# Fitting a nanobody to a fungal DRBM domain

The surface this nanobody covers is a stretch of β-sheet, a short loop and the side of a neighbouring helix, where exposed tyrosines lie among polar and charged side chains. It belongs to a DRBM domain-containing protein from Lactarius akahatsu.

Target sequence: MSCPVDPVRDLNNYLQGHSRGNLTTLLSWETTQQGPPHQVMHYATAKFQGQGIGYGNGLSKGMAKAMATAEALQYLRQMYPN

Starting nanobody: QVQLQESGGGLVQAGGSLRLSCAASGNTFSISYMGWYRQAPGKERELVASILPAGRTYYADSVKGRFTISRDNAKNTVYLQMNSLKPEDTAVYYCAALRLIRYSPGRVRASDIDYWGQGTQVTVSS

Numbering runs sequentially along each chain, without an antibody scheme. At the start, the binder's CDR1 loop meets target Q51, G52 and Y55, CDR2 reaches from the sheet to the helix bearing target E71 and Y75, and CDR3 lies across the strands. Every structure and outcome here is computed rather than measured. Each design is compared with the parent sequence, meaning the best so far.

## R102F

Does R102F leave binding better or worse than in the parent sequence?

Prediction: Far worse. In CDR3, R102 hydrogen-bonds through its backbone to target T32, but with phenylalanine the binder cannot be placed reliably. Phenylalanine has the same backbone, so that contact alone doesn't explain the loss. R102 stays.

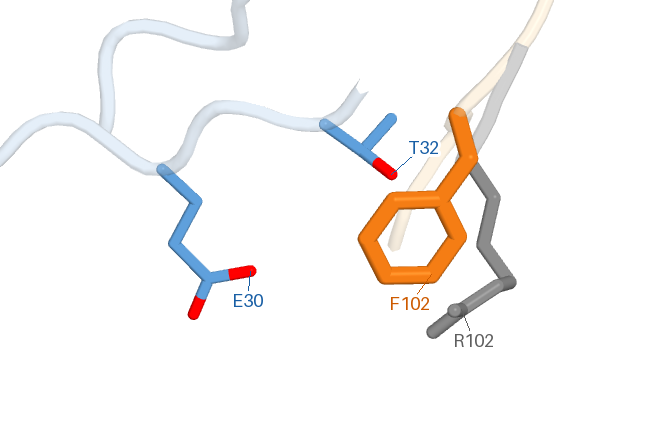
R102F beside target E30 and T32, with the old side chain gray, the new one orange and target residues blue. The close-ups each come from a single predicted structure, whose polar contacts are dashed; only those that persist from model to model count as bonds in the text.

## L100E

What's the verdict on L100E?

Prediction: Favourable, as modelled binding improves. This CDR3 leucine only grazes target E30 and T45, whereas glutamate forms a salt bridge with target K47. That attraction seems to outweigh the like charge of nearby E30. L100E joins the parent sequence.

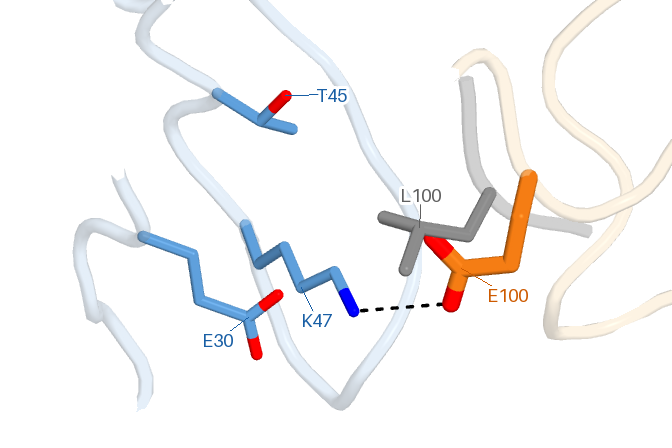
L100E with target E30, T45 and K47.

## A54S

Is binding lost with A54S?

Prediction: Yes, computed binding declines. In CDR2, A54 rests against E71 and Y75 of the target helix. Serine hydrogen-bonds to E71 but gives up Y75. Elsewhere, binder R56 loses its hydrogen bond to the backbone of target Y55, and framework N73 leaves target M79. Accommodating the hydroxyl probably shifts the loop, and alanine stays.

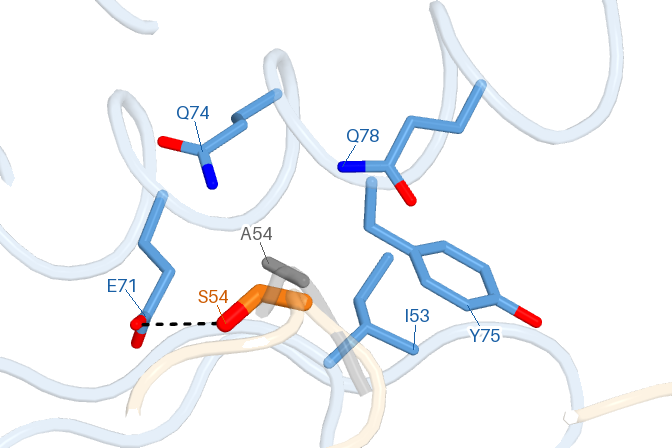
A54S with target E71, Q74, Y75 and Q78.

## R56N

How would you rate R56N: helps, hurts, or neutral?

Prediction: Hurts badly. In CDR2, R56 makes a salt bridge with target E71 and a hydrogen bond to the backbone of target Y55. With asparagine, no convincing complex emerges, plausibly because this short, neutral side chain supplies neither the reach nor the charge. R56 is retained.

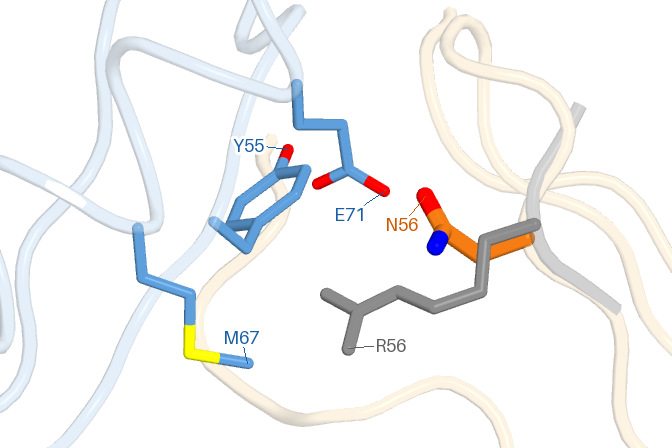
R56N laid onto the parent's pose, with target Y55, M67 and E71.

## S30Y/G106A/R107D

Is the binder better or worse off with S30Y/G106A/R107D?

Prediction: Better. In CDR1, S30 skims target G50 and Q51, while tyrosine settles onto G50, whose lack of a side chain may leave room for a ring. In CDR3, position 106 has no lasting contact either way, D107 newly brushes target Y43, and the unchanged S104 now packs against Y43. No single replacement can take the credit, and all three carry forward.

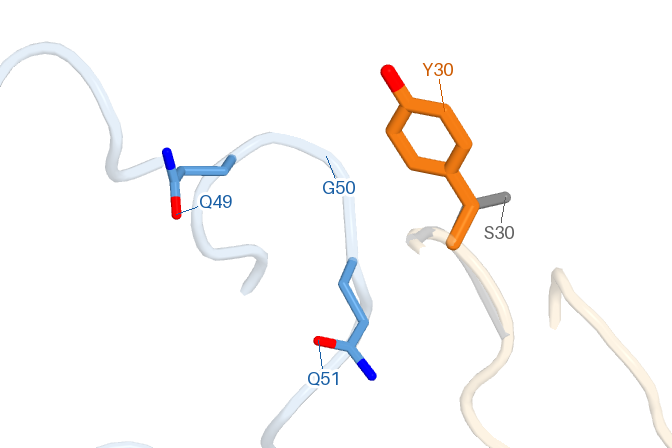
S30Y with target Q49, G50 and Q51.

## L52R

What's your verdict on L52R?

Prediction: Unfavourable, with much weaker binding expected. In CDR2, L52 lies against target Y55. Arginine keeps that contact and adds a salt bridge to target E71, but binder R56 loses its bond to the Y55 backbone. The two arginines may be competing around one glutamate, so a new salt bridge need not be a gain. Leucine stays.

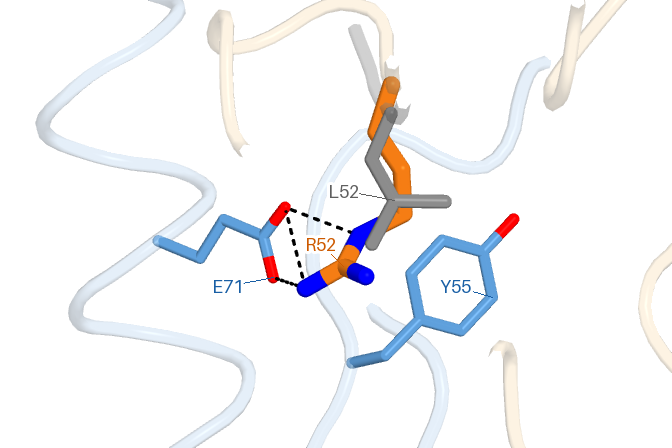
L52R with target Y55 and E71.

## F29L

Is binding lost with F29L?

Prediction: No, modelled binding is roughly preserved. In CDR1, F29 leans on target Q49, whereas leucine only brushes target Q51. The ring's contact with this polar loop apparently contributes little. With no clear gain, the parent sequence stands.

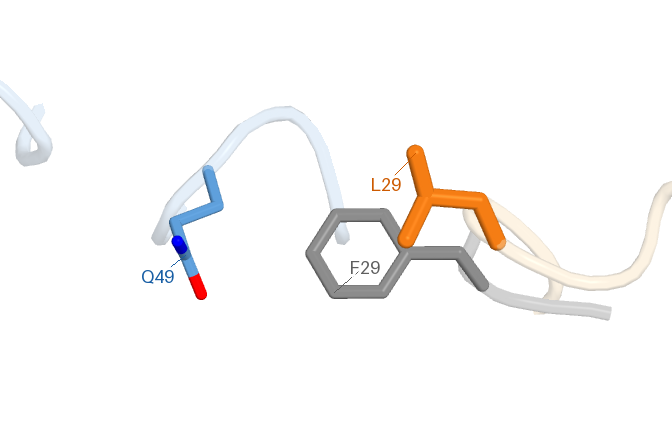
F29L beside target Q49.

## A54L/E100R/R102K

Does A54L/E100R/R102K help, hurt, or do neither?

Prediction: It hurts greatly. In the parent sequence, A54 fits against the target helix, E100 pairs with target K47, and R102 grazes target T32. The new design has no dependable placement. Leucine may crowd the helix and arginine may repel K47, but the effects cannot be separated. None is kept.

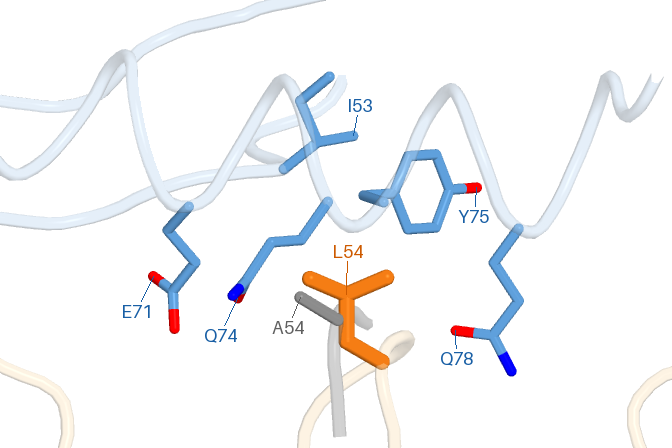
A54L with target E71, Q74, Y75 and Q78.

## Y103M

Does Y103M leave binding better or worse?

Prediction: Worse. In CDR3, Y103 lies across target T32, Q34 and Y43, while methionine scarcely reaches the last two. A broad, rigid ring probably covers this patch of sheet better than a thin, flexible chain. Tyrosine stays.

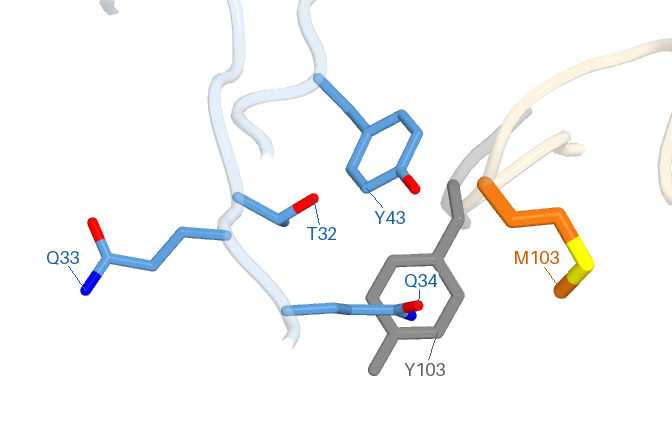
Y103M with target T32, Q34 and Y43.

## F29M

What's the verdict on F29M?

Prediction: Neutral, with computed binding about unchanged. Like leucine, methionine trades this CDR1 position's packing against target Q49 for a glancing contact with target Q51. The position appears to accept several hydrophobic shapes. The parent sequence keeps F29.

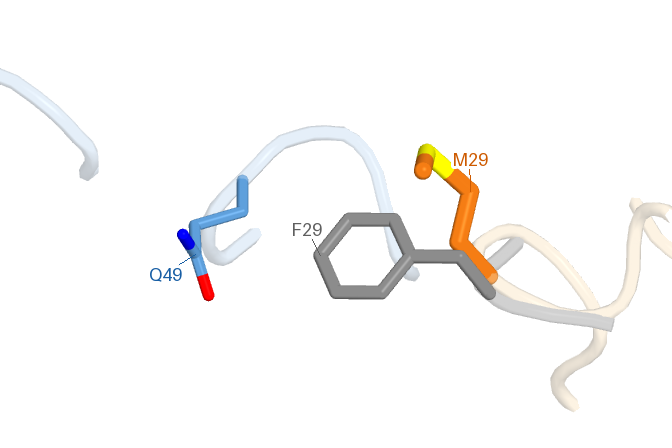
F29M beside target Q49.

## P105R

Is binding lost with P105R?

Prediction: Yes, expected binding falls sharply. In CDR3, P105 sits against target Y55, and with arginine no reliable bound arrangement is found. Proline both restrains a loop and offers a compact surface to an aromatic ring, and losing either could matter. P105 remains.

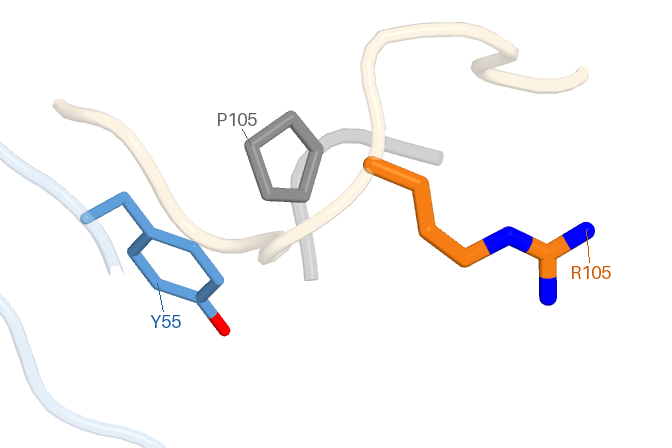
P105R beside target Y55.

## R99E

Rate R99E: helps, hurts, or neutral?

Prediction: Helps. In CDR3, R99 makes no consistent contact, and glutamate only brushes target Y55, so the contacts don't explain the gain. Reversing the charge might ease repulsion within an arginine-rich loop. R99E enters the parent sequence.

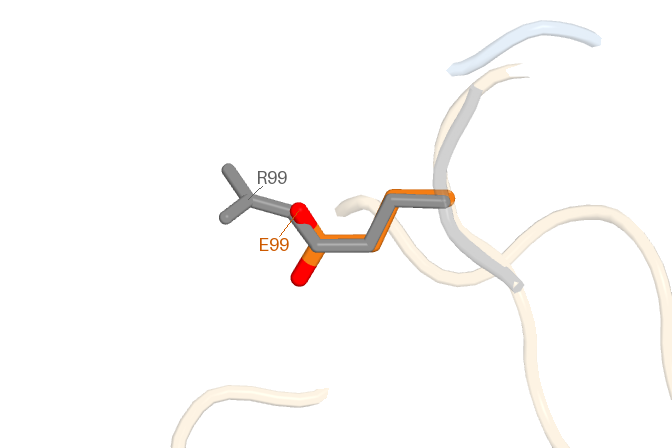
R99E, with no target residue close enough to be drawn.

## P53W/R56H/I101V

Is binding better or worse with P53W/R56H/I101V?

Prediction: Far worse. Binder P53 nestles against target I53 and Y75, binder R56 links target E71 and Y55, and binder I101 rests on Y55. After the replacements, the complex is uncertain. Tryptophan may be too bulky and valine too short, while histidine, like asparagine earlier, probably cannot stand in for arginine. The blame cannot be divided, and all three are dropped.

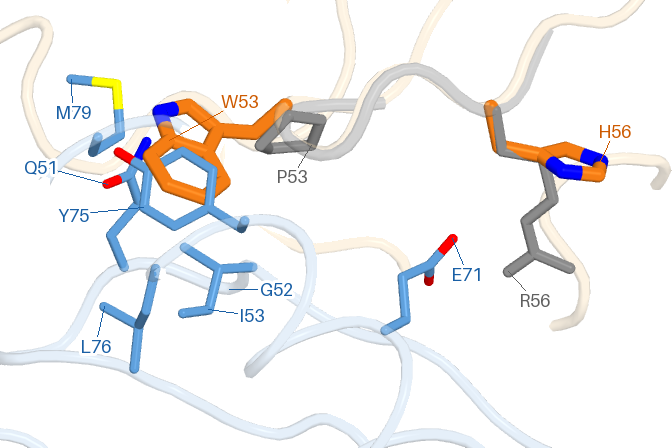
P53W/R56H laid onto the parent's pose, with target I53, E71, Y75 and M79.

## S104G

What's your verdict on S104G?

Prediction: Neutral, as modelled binding hardly moves. In CDR3, S104 packs against target Y43, which glycine only skims. This small contact seems dispensable, though the parent sequence keeps serine.

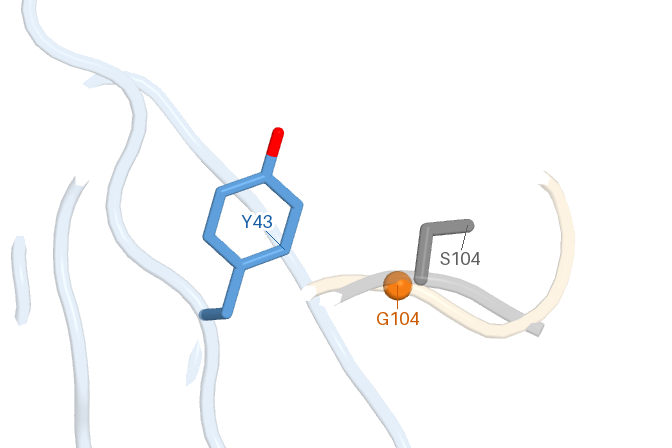
S104G beside target Y43.

## S32A/P53R/R56K

Is binding lost with S32A/P53R/R56K?

Prediction: Yes, computed binding drops steeply. In CDR1, S32 hydrogen-bonds to target Y55 and the backbone of target G52, while binder P53 and R56 span sheet and helix. The new design cannot be positioned with confidence. Alanine removes a hydroxyl, arginine brings charge to the hydrophobic target pair I53 and Y75, and lysine keeps its charge but offers fewer hydrogen bonds. Any could contribute, and none carries forward.

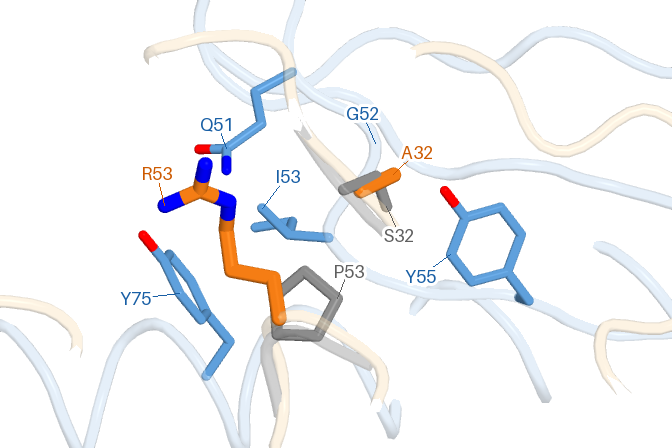
S32A/P53R laid onto the parent's pose, with target G52, I53, Y55 and Y75.

## S32K/P53F/A54S

Does S32K/P53F/A54S help, hurt, or do neither?

Prediction: It hurts severely. Binder S32 fits against target G52, binder P53 against target I53 and Y75, and binder A54 against the helix. Enlarging all three leaves no trustworthy complex, perhaps through crowding. A54S was unfavourable alone, but each replacement's share here is unknown. The parent sequence stands.

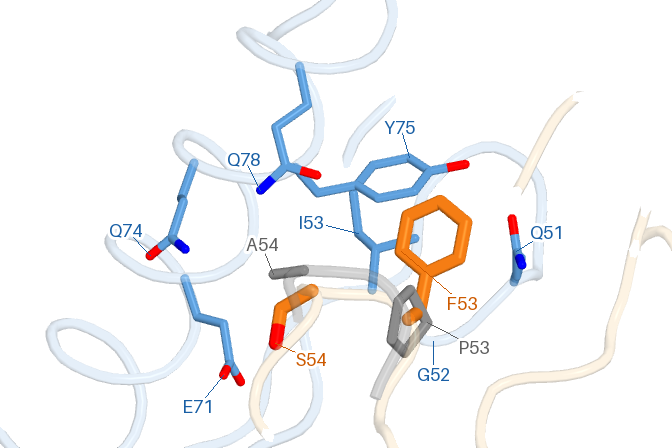
P53F/A54S laid onto the parent's pose, with target I53, E71, Y75 and Q78.

## Y103M alongside E99

Now that the parent sequence carries R99E, does Y103M leave binding better or worse?

Prediction: Worse. The ring's packing across target T32, Q34 and Y43 again gives way to faint contacts, and binder S104 loses its hold on Y43. Binder R102 gains a backbone hydrogen bond to Q34, apparently too little to compensate. Y103 stays.

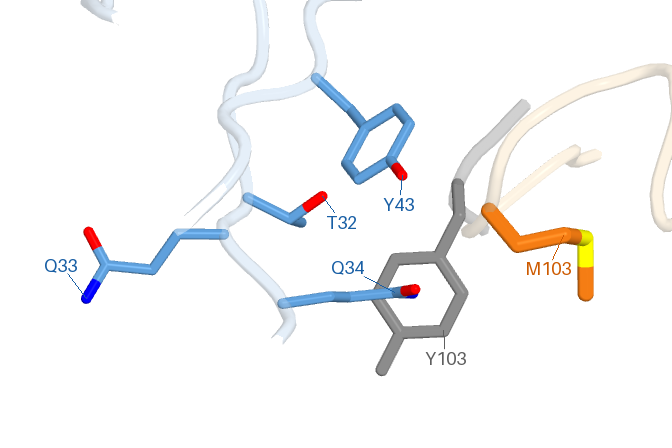
Y103M with target T32, Q33, Q34 and Y43.

## What this target wants

The best design carries S30Y/R99E/L100E/G106A/R107D. It has a confidently modelled interface and is predicted to bind far better than the start.

Final sequence: QVQLQESGGGLVQAGGSLRLSCAASGNTFYISYMGWYRQAPGKERELVASILPAGRTYYADSVKGRFTISRDNAKNTVYLQMNSLKPEDTAVYYCAALEEIRYSPADVRASDIDYWGQGTQVTVSS

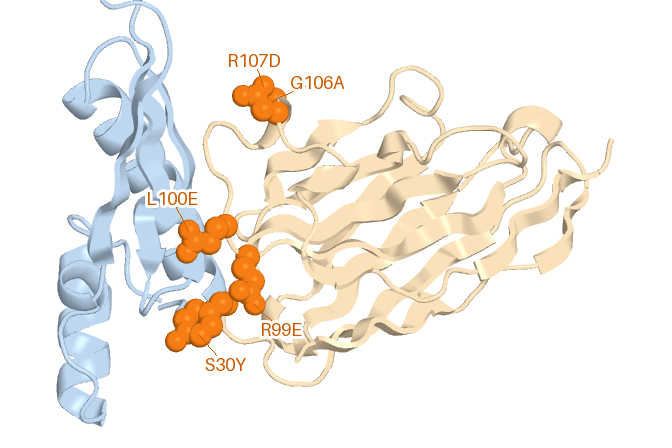
The final complex, with the target pale blue, the binder pale orange and side chains that differ from the start as orange spheres.

The predictions favour a binder that surrounds target Y55, using L52, I101 and P105 for nonpolar packing and S32 for hydrogen bonding. Toward the helix, they favour compact P53 and A54, plus an arginine at 56 to link target E71 with the Y55 backbone. Support for binder S32, P53 and I101 is less direct, since they change only in combinations.

On the sheet, they favour an aromatic ring at binder 103 and a glutamate at 100 facing target K47. Glutamate at binder 99 and the S30Y/G106A/R107D set also help, while binder 29 and 104 tolerate the replacements tried. They argue against arginine at binder 52 or 105, phenylalanine at 102, and new polar contacts that come at the cost of CDR2's existing fit.